Reshaping an antibody Fv against a Methanothrix glutaredoxin

Target, a glutaredoxin from unclassified Methanothrix (possibly one domain of the protein): MQACHGSPGMADLIRIYTRPQCIDSEKIKAALQEQNWTFTELSWDDHFADISTDLRLAGKITEPSDLVSPVIRAGGVWITSCEARRLWLK

Starting antibody Fv: VH: QVQLVQSGAEVKETGESLNISCKVSGNISPLSWSSWVRQMPGNGLEWMGRIILELNNINYRPSFQGHVTISADKSTSTAYLQWRSLKASDTAMYYCARDGFFPFSEERPQPGEKIWGQGTMVTVSS VL: EIVMTQSPLTLPVTPGAPASISCRSSQSLLSSDGNTYLDWYLQKPGQSPQLLIYLASNRASGVPDRFSGSGSGTDFTLKISRVEAEDVGVYYCMQYRNGWDFGQGTRLEIK

A model of the two together, with the target as the first chain:
């Protein structure tokens, strides 16, 4: 338990929240890697409550059922799956 | 080196329209957003809203919704703040600020670092 | 909106003495991603705000090590171990977990 002290991820402000067997999650991750973006992958399912709350407050969704994987947090900005496809899958 | 250059000071009358700009110089990440921040004379900083330039995606602080328009021209990496009809209470310094995200490079700025423009003073007389 | 409350609002300090500025947020700034979305800025007279501390505790490039940030959740502190004349200005905390919200500012003065 105490051995789980990770190095601070302070330099990496891009978080992608993905689901297993999600095609869009894999496509967007691959595009980020191919375009040399530094990012941290997090589990959508493990963070669903946080994602749902923040995206609702950001006005990106009305209710949790509107969420579509993946989503990305960049700095302090949430980027939906649709927006991420427009940014990285052109 | 990335810099934000804002348009020059403006002296206007109540009821006039105004468009001020914030242009990014240097190499630009395909993912960036621009915030506008107001500072009334003798007062603190107020976030007005932001735009993701690549997406033309805009979020306003509710108190500024409908009062100002935030927009961008992504081909010139320029963000804009616009009034249809100025009020005397719009007299303030206006800053733009950006978070820029870059593909991996040893020369990129520190993550989380915001870059601020020099400010645009807007004076509105009655 | 997240309400950011700073104290004190005016801070007179003898040169060479330490200074401490408090900032409290109405909601937690700690995300489950492990980041705490809180910046500190200094606005010197007649200048744009300049970043001092990002993500609660990281000094920005070029910021002297006499500046340090600490705190988690809702309570944050900026410390200056030894105040110098060039530190005069207004200090702001800013949350950016959701939108941006600034504190009211703390005006640091030399006695």

Residues are numbered sequentially along each chain rather than by an antibody scheme. All structures and binding outcomes here were computed, not measured.

The site spanned helices, strands and loops of the target. The heavy chain covered a largely hydrophobic surface that included target Leu13, Trp37, Val77, Ile79 and Leu87. The light chain faced a more polar region around target Arg15, Asp50, Asp54 and Arg73. Each step was compared with the template, the best design up to that point.

Step 1, heavy-chain Leu55Arg + light-chain Asn98Asp, was strongly disfavored by the calculation. Leu55 had packed against target Glu83, Arg86 and Leu87, while Asn98 had hydrogen-bonded to the backbone of target Asp54. The variant could not be placed reliably. Each replacement may have brought a charge too near a like one, but their effects could not be separated.

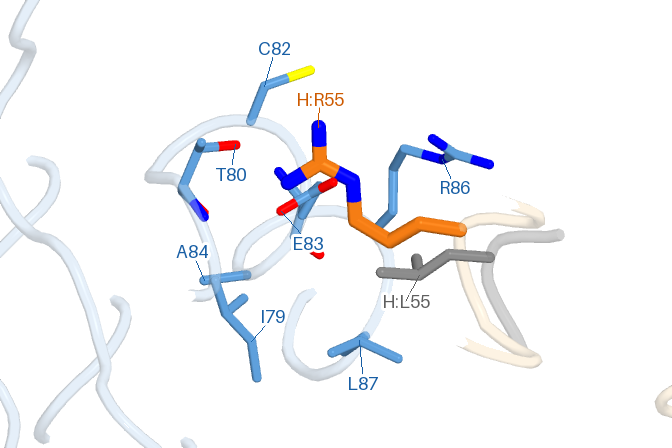
Heavy-chain Leu55Arg is overlaid on the earlier pose near target Glu83, Arg86 and Leu87, with the old side chain gray, the new one orange and target residues blue. Dashes in these pictures mark polar contacts in a single prediction; the text goes by what most predictions agree on, which may be fewer bonds.

Step 2, heavy-chain Trp33Gln + light-chain Asp33Glu, gave a predicted loss. Tryptophan had covered target Ala74, Gly75 and Val77, whereas glutamine reached only Val77. The longer light-chain glutamate hydrogen-bonded to target Tyr17, but lost the salt bridge to Arg15 and approached the like-charged Asp50. Either change could have been costly.

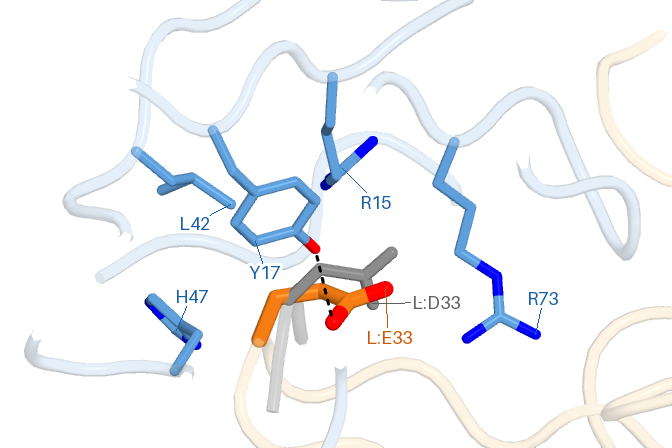
Light-chain Asp33Glu is shown with target Arg15, Tyr17 and His47.

In step 3, the calculation disfavored heavy-chain Leu31Arg + Phe102Ile. Leu31 had nestled among target Trp37, Ile79, Leu87 and Trp88. Arginine made only a hydrogen bond to the Leu87 backbone, and the pose shifted. Position 102 merely grazed target Trp37 before and after, so lost hydrophobic packing at position 31 seemed the likelier cause.

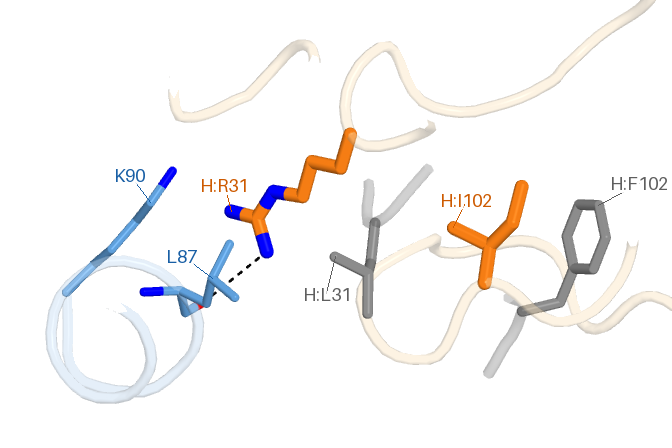
Heavy-chain Leu31Arg + Phe102Ile is shown near target Leu87 and Lys90, with the old binder overlaid on the new pose.

Step 4 introduced heavy-chain Trp33Gly + Arg50Phe, with a large predicted loss. Both original residues had rested on target Val77, and no dependable pose remained. Glycine removed a whole side chain and probably loosened the loop, which a neighboring phenylalanine may have been unable to offset.

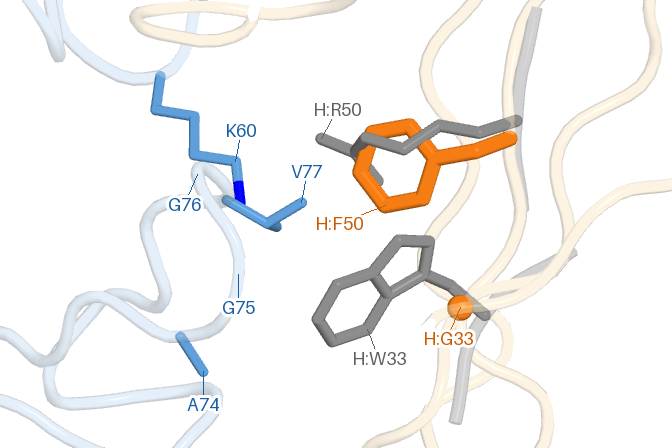
Heavy-chain Trp33Gly + Arg50Phe is shown with target Ala74, Gly75 and Val77.

Heavy-chain Arg50Glu + light-chain Tyr37Gln, in step 5, was also heavily disfavored. Arg50 had packed on target Val77 and Tyr37 on target Arg73. Reversing a charge and removing an aromatic ring might have weakened both contacts, though the resulting complex was too uncertain to tell.

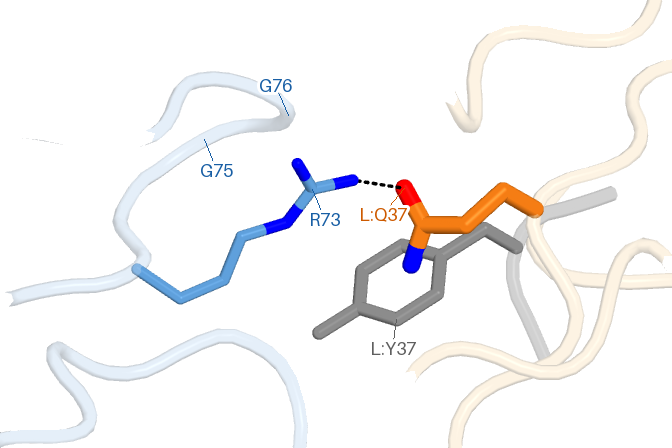
Light-chain Tyr37Gln is shown with target Arg73, Gly75 and Gly76.

Step 6 made the single replacement light-chain Asp33Thr, and the predicted loss was large. Aspartate had packed against target Arg15 and formed a salt bridge with it. Threonine left no credible pose, suggesting that a neutral side chain branched close to the backbone suited this spot poorly.

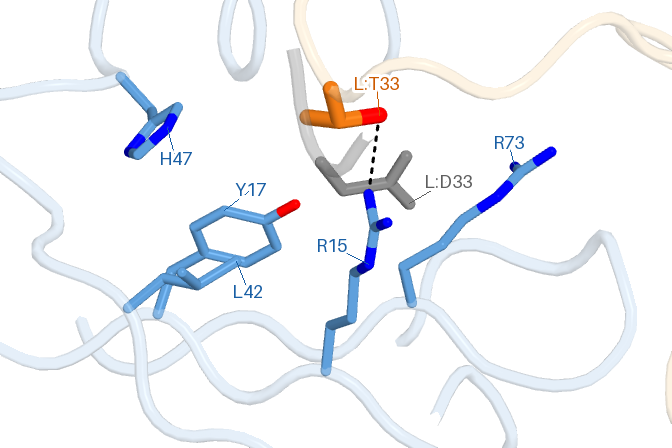
Light-chain Asp33Thr is shown with target Arg15, Tyr17 and Arg73.

The calculation strongly disfavored step 7, light-chain Asp33Trp + Tyr96Asn. A bulky ring replaced the small acid beside target Arg15, while Tyr96 had only brushed target Arg73, Gly75 and Gly76. Crowding at position 33 was plausible, but without a trustworthy pose neither replacement could be singled out.

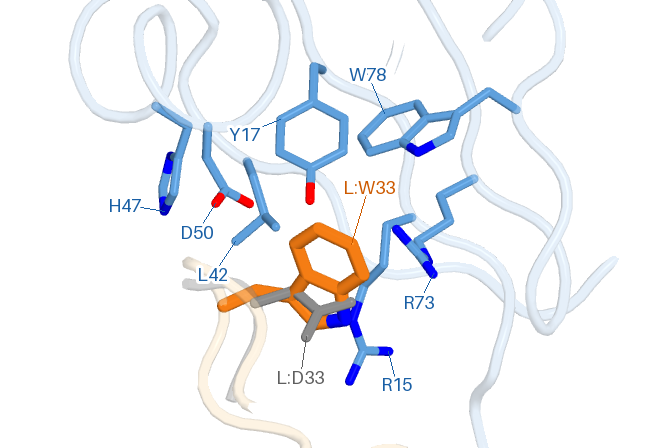
Light-chain Asp33Trp is overlaid on the earlier pose near target Arg15, Tyr17, His47 and Arg73.

Step 8, light-chain Tyr96Ser alone, produced a large predicted loss. The binder again lacked a reliable placement, which the tyrosine's faint target contacts did not explain. Its ring may have supported the antibody's own loops, a role that asparagine in the previous step would also have filled poorly.

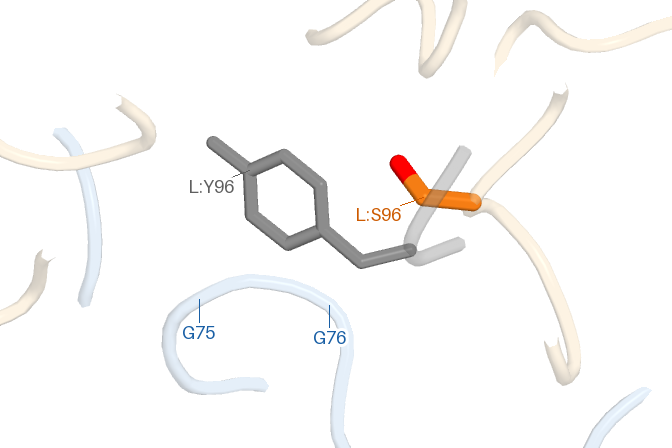
Light-chain Tyr96Ser is shown with target Gly75 and Gly76.

Step 9, heavy-chain Phe101Leu, was favored by the calculation. Phenylalanine had packed on target Leu13, Ile14, Trp37, Ala74 and Gly75. Leucine kept Trp37 and Ala74 and reached Asp12, while light-chain Ser32 gained packing on target His47. The smaller hydrophobic side chain perhaps let the surfaces settle together more easily, despite some lost contacts. This variant became the template.

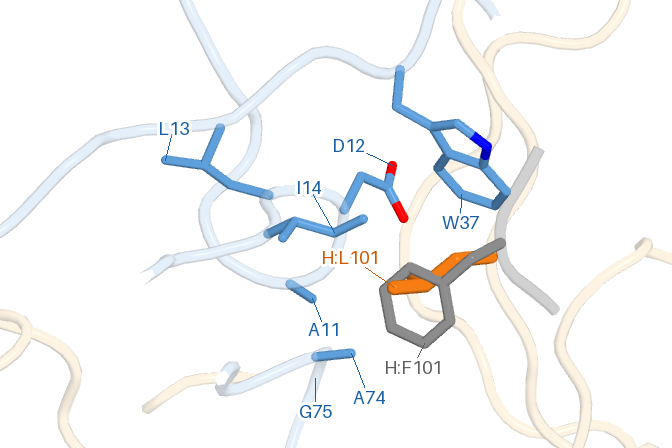
Heavy-chain Phe101Leu is shown with target Asp12, Leu13, Trp37 and Ala74.

Step 10, heavy-chain Leu55Ser + Gln110Arg, brought a predicted loss. Serine still touched target Leu87 but gave up the packing on Glu83 and Arg86, along with the backbone hydrogen bond to Arg86. Position 110 stayed in marginal contact with target Asp12. Together with step 1, this suggested that leucine's size and nonpolar character suited this helix, although neither step isolated it.

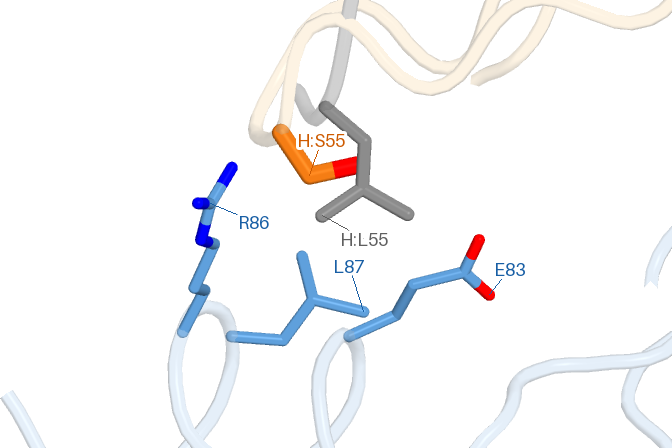
Heavy-chain Leu55Ser is shown with target Glu83, Arg86 and Leu87.

Heavy-chain Ser29Phe, in step 11, left the prediction essentially unchanged. Neither residue made a lasting contact with the target, so the added ring apparently had nothing to bury itself against. The template was retained.

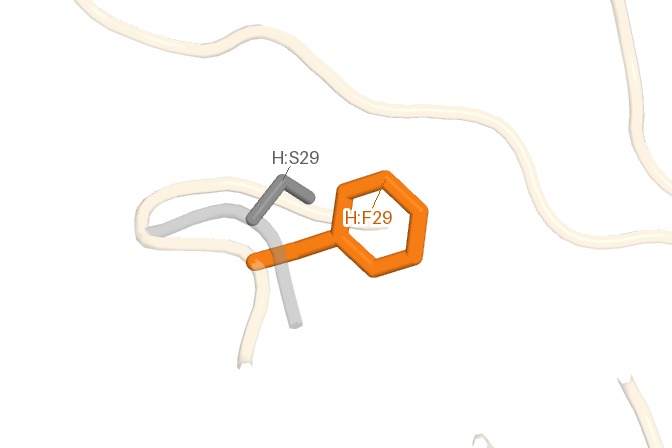
Heavy-chain Ser29Phe is shown with no target residue close enough to draw.

Step 12 combined heavy-chain Phe102Glu + light-chain Asn35Phe for a predicted gain. Asn35 had only skimmed target Met10 and Arg15, whereas phenylalanine packed on Leu13 and Arg15. An aromatic ring can lie well against both a leucine and an arginine. Glu102 remained at the fringe of target Trp37, and the backbone of heavy-chain Phe104 gained a hydrogen bond to target Asn36. The new ring was the more obvious explanation, but was never tested alone. Both replacements entered the template.

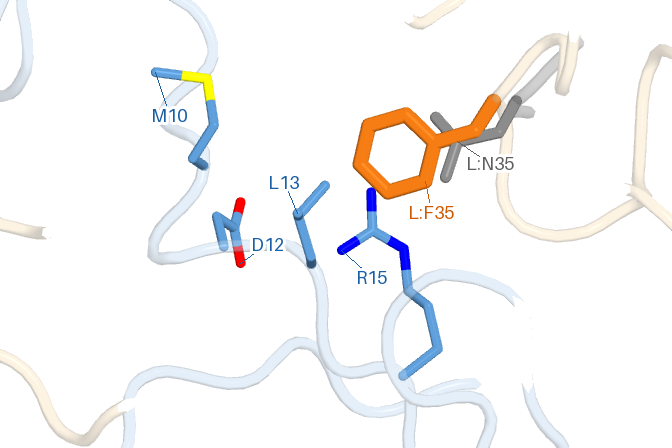
Light-chain Asn35Phe is shown with target Met10, Leu13 and Arg15.

Step 13, light-chain Arg97Glu, was about neutral in the calculation. Arginine had formed a salt bridge with target Asp54. Glutamate sat near that like charge but paired with target Arg73 instead, and the hydrogen bond from the binder's backbone to Arg73 survived. With both charges nearby on the target, the trade apparently balanced out. The template kept arginine.

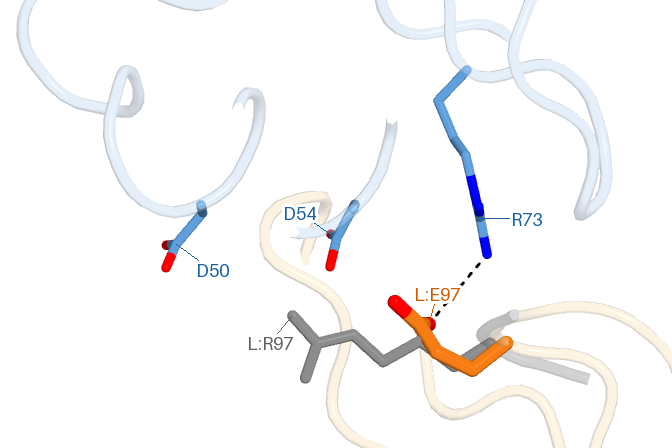
Light-chain Arg97Glu is shown with target Asp50, Asp54 and Arg73.

In step 14, light-chain Asp33Gln was disfavored. In this template, Asp33 packed on target Arg15 and hydrogen-bonded to it through its backbone. Glutamine reached toward target Leu42 and His47 instead, the pose shifted, and light-chain Phe35 lost its packing on target Leu13. Since threonine, glutamate and tryptophan had also appeared in disfavored variants, the position seemed to need aspartate's particular combination of shape and charge.

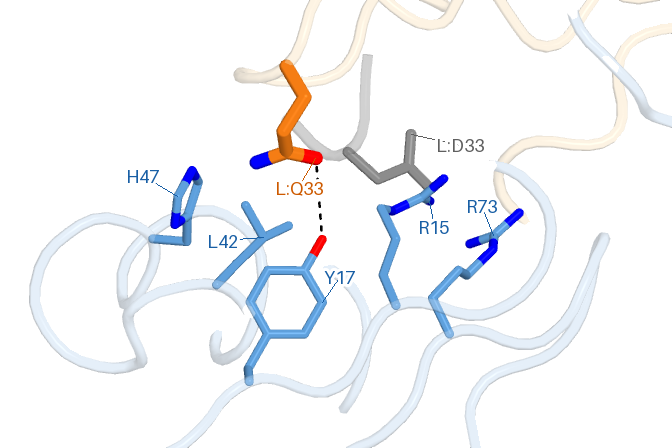
Light-chain Asp33Gln is shown with target Arg15, Leu42 and His47.

A predicted loss followed heavy-chain Trp33Ala + Asn56Ser in step 15. Alanine lost tryptophan's packing on target Val77, while position 56 had no stable contact either way. The backbone pairing between heavy-chain Phe104 and target Asn36 also disappeared. As with glutamine and glycine, shrinking Trp33 probably removed useful support, though it was always changed alongside another residue.

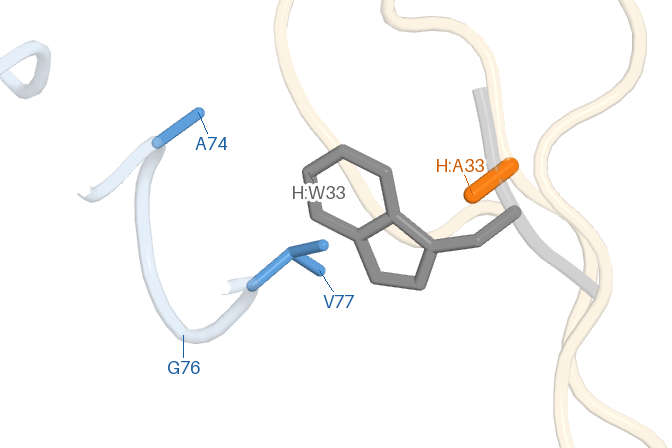
Heavy-chain Trp33Ala is shown with target Ala74, Gly76 and Val77.

Step 16, heavy-chain Asp99Glu + light-chain Arg97His, was favored by the calculation. Histidine gave up the salt bridge to target Asp54 but kept the backbone hydrogen bond to Arg73. Neither acid at position 99 steadily touched the target, so the contacts did not account for the gain. A mostly neutral histidine may have sat comfortably among mixed charges, or Glu99 may have acted within the antibody. Both were carried forward.

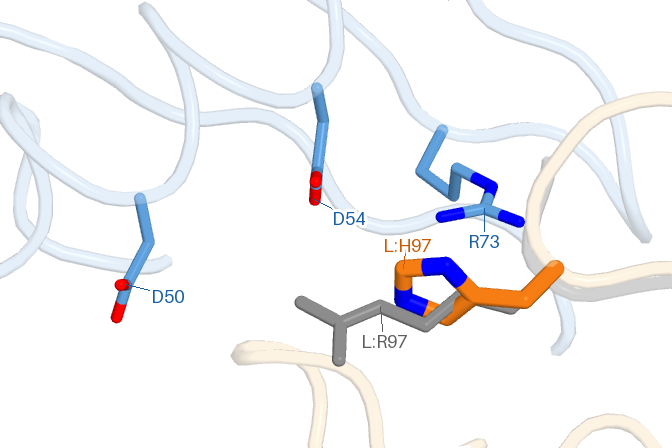
Light-chain Arg97His is shown with target Asp50, Asp54 and Arg73.

That variant was the best overall, with a confidently modeled interface and a large predicted gain over the start. It carried heavy-chain Asp99Glu + Phe101Leu + Phe102Glu and light-chain Asn35Phe + Arg97His.

Final antibody Fv: VH: QVQLVQSGAEVKETGESLNISCKVSGNISPLSWSSWVRQMPGNGLEWMGRIILELNNINYRPSFQGHVTISADKSTSTAYLQWRSLKASDTAMYYCAREGLEPFSEERPQPGEKIWGQGTMVTVSS VL: EIVMTQSPLTLPVTPGAPASISCRSSQSLLSSDGFTYLDWYLQKPGQSPQLLIYLASNRASGVPDRFSGSGSGTDFTLKISRVEAEDVGVYYCMQYHNGWDFGQGTRLEIK

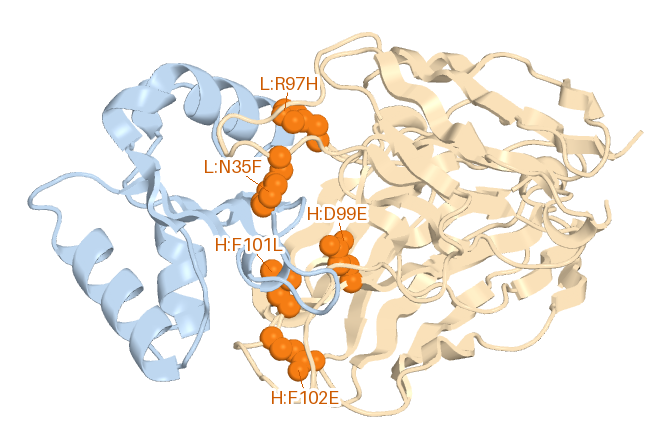
The whole final complex is shown with the target pale blue, the binder pale orange and side chains that differ from the start as orange spheres.

Against this target, the predictions favored well-fitted hydrophobic side chains on the heavy chain: Leu31 against target Ile79, Leu87 and Trp88; Leu55 against Glu83, Arg86 and Leu87; and Trp33 with Arg50 over Val77. At heavy-chain position 101, facing target Leu13, Ile14, Trp37 and Ala74, they preferred leucine to phenylalanine. The backbone of heavy-chain Phe104 paired with target Asn36.

On the light chain, they favored aspartate at position 33 beside target Arg15 and Tyr17, and tyrosine at 96 despite its slight contact. The best design also had aromatic rings at 35, against target Leu13 and Arg15, and at 37, against Arg73, Gly75 and Gly76. Position 97 tolerated different charges while its backbone held target Arg73. The changes to avoid, by these predictions, were replacing light-chain Asp33, shrinking light-chain Tyr96 and, on the less certain evidence of paired replacements, putting small or polar residues in place of heavy-chain Leu31, Trp33 or Leu55.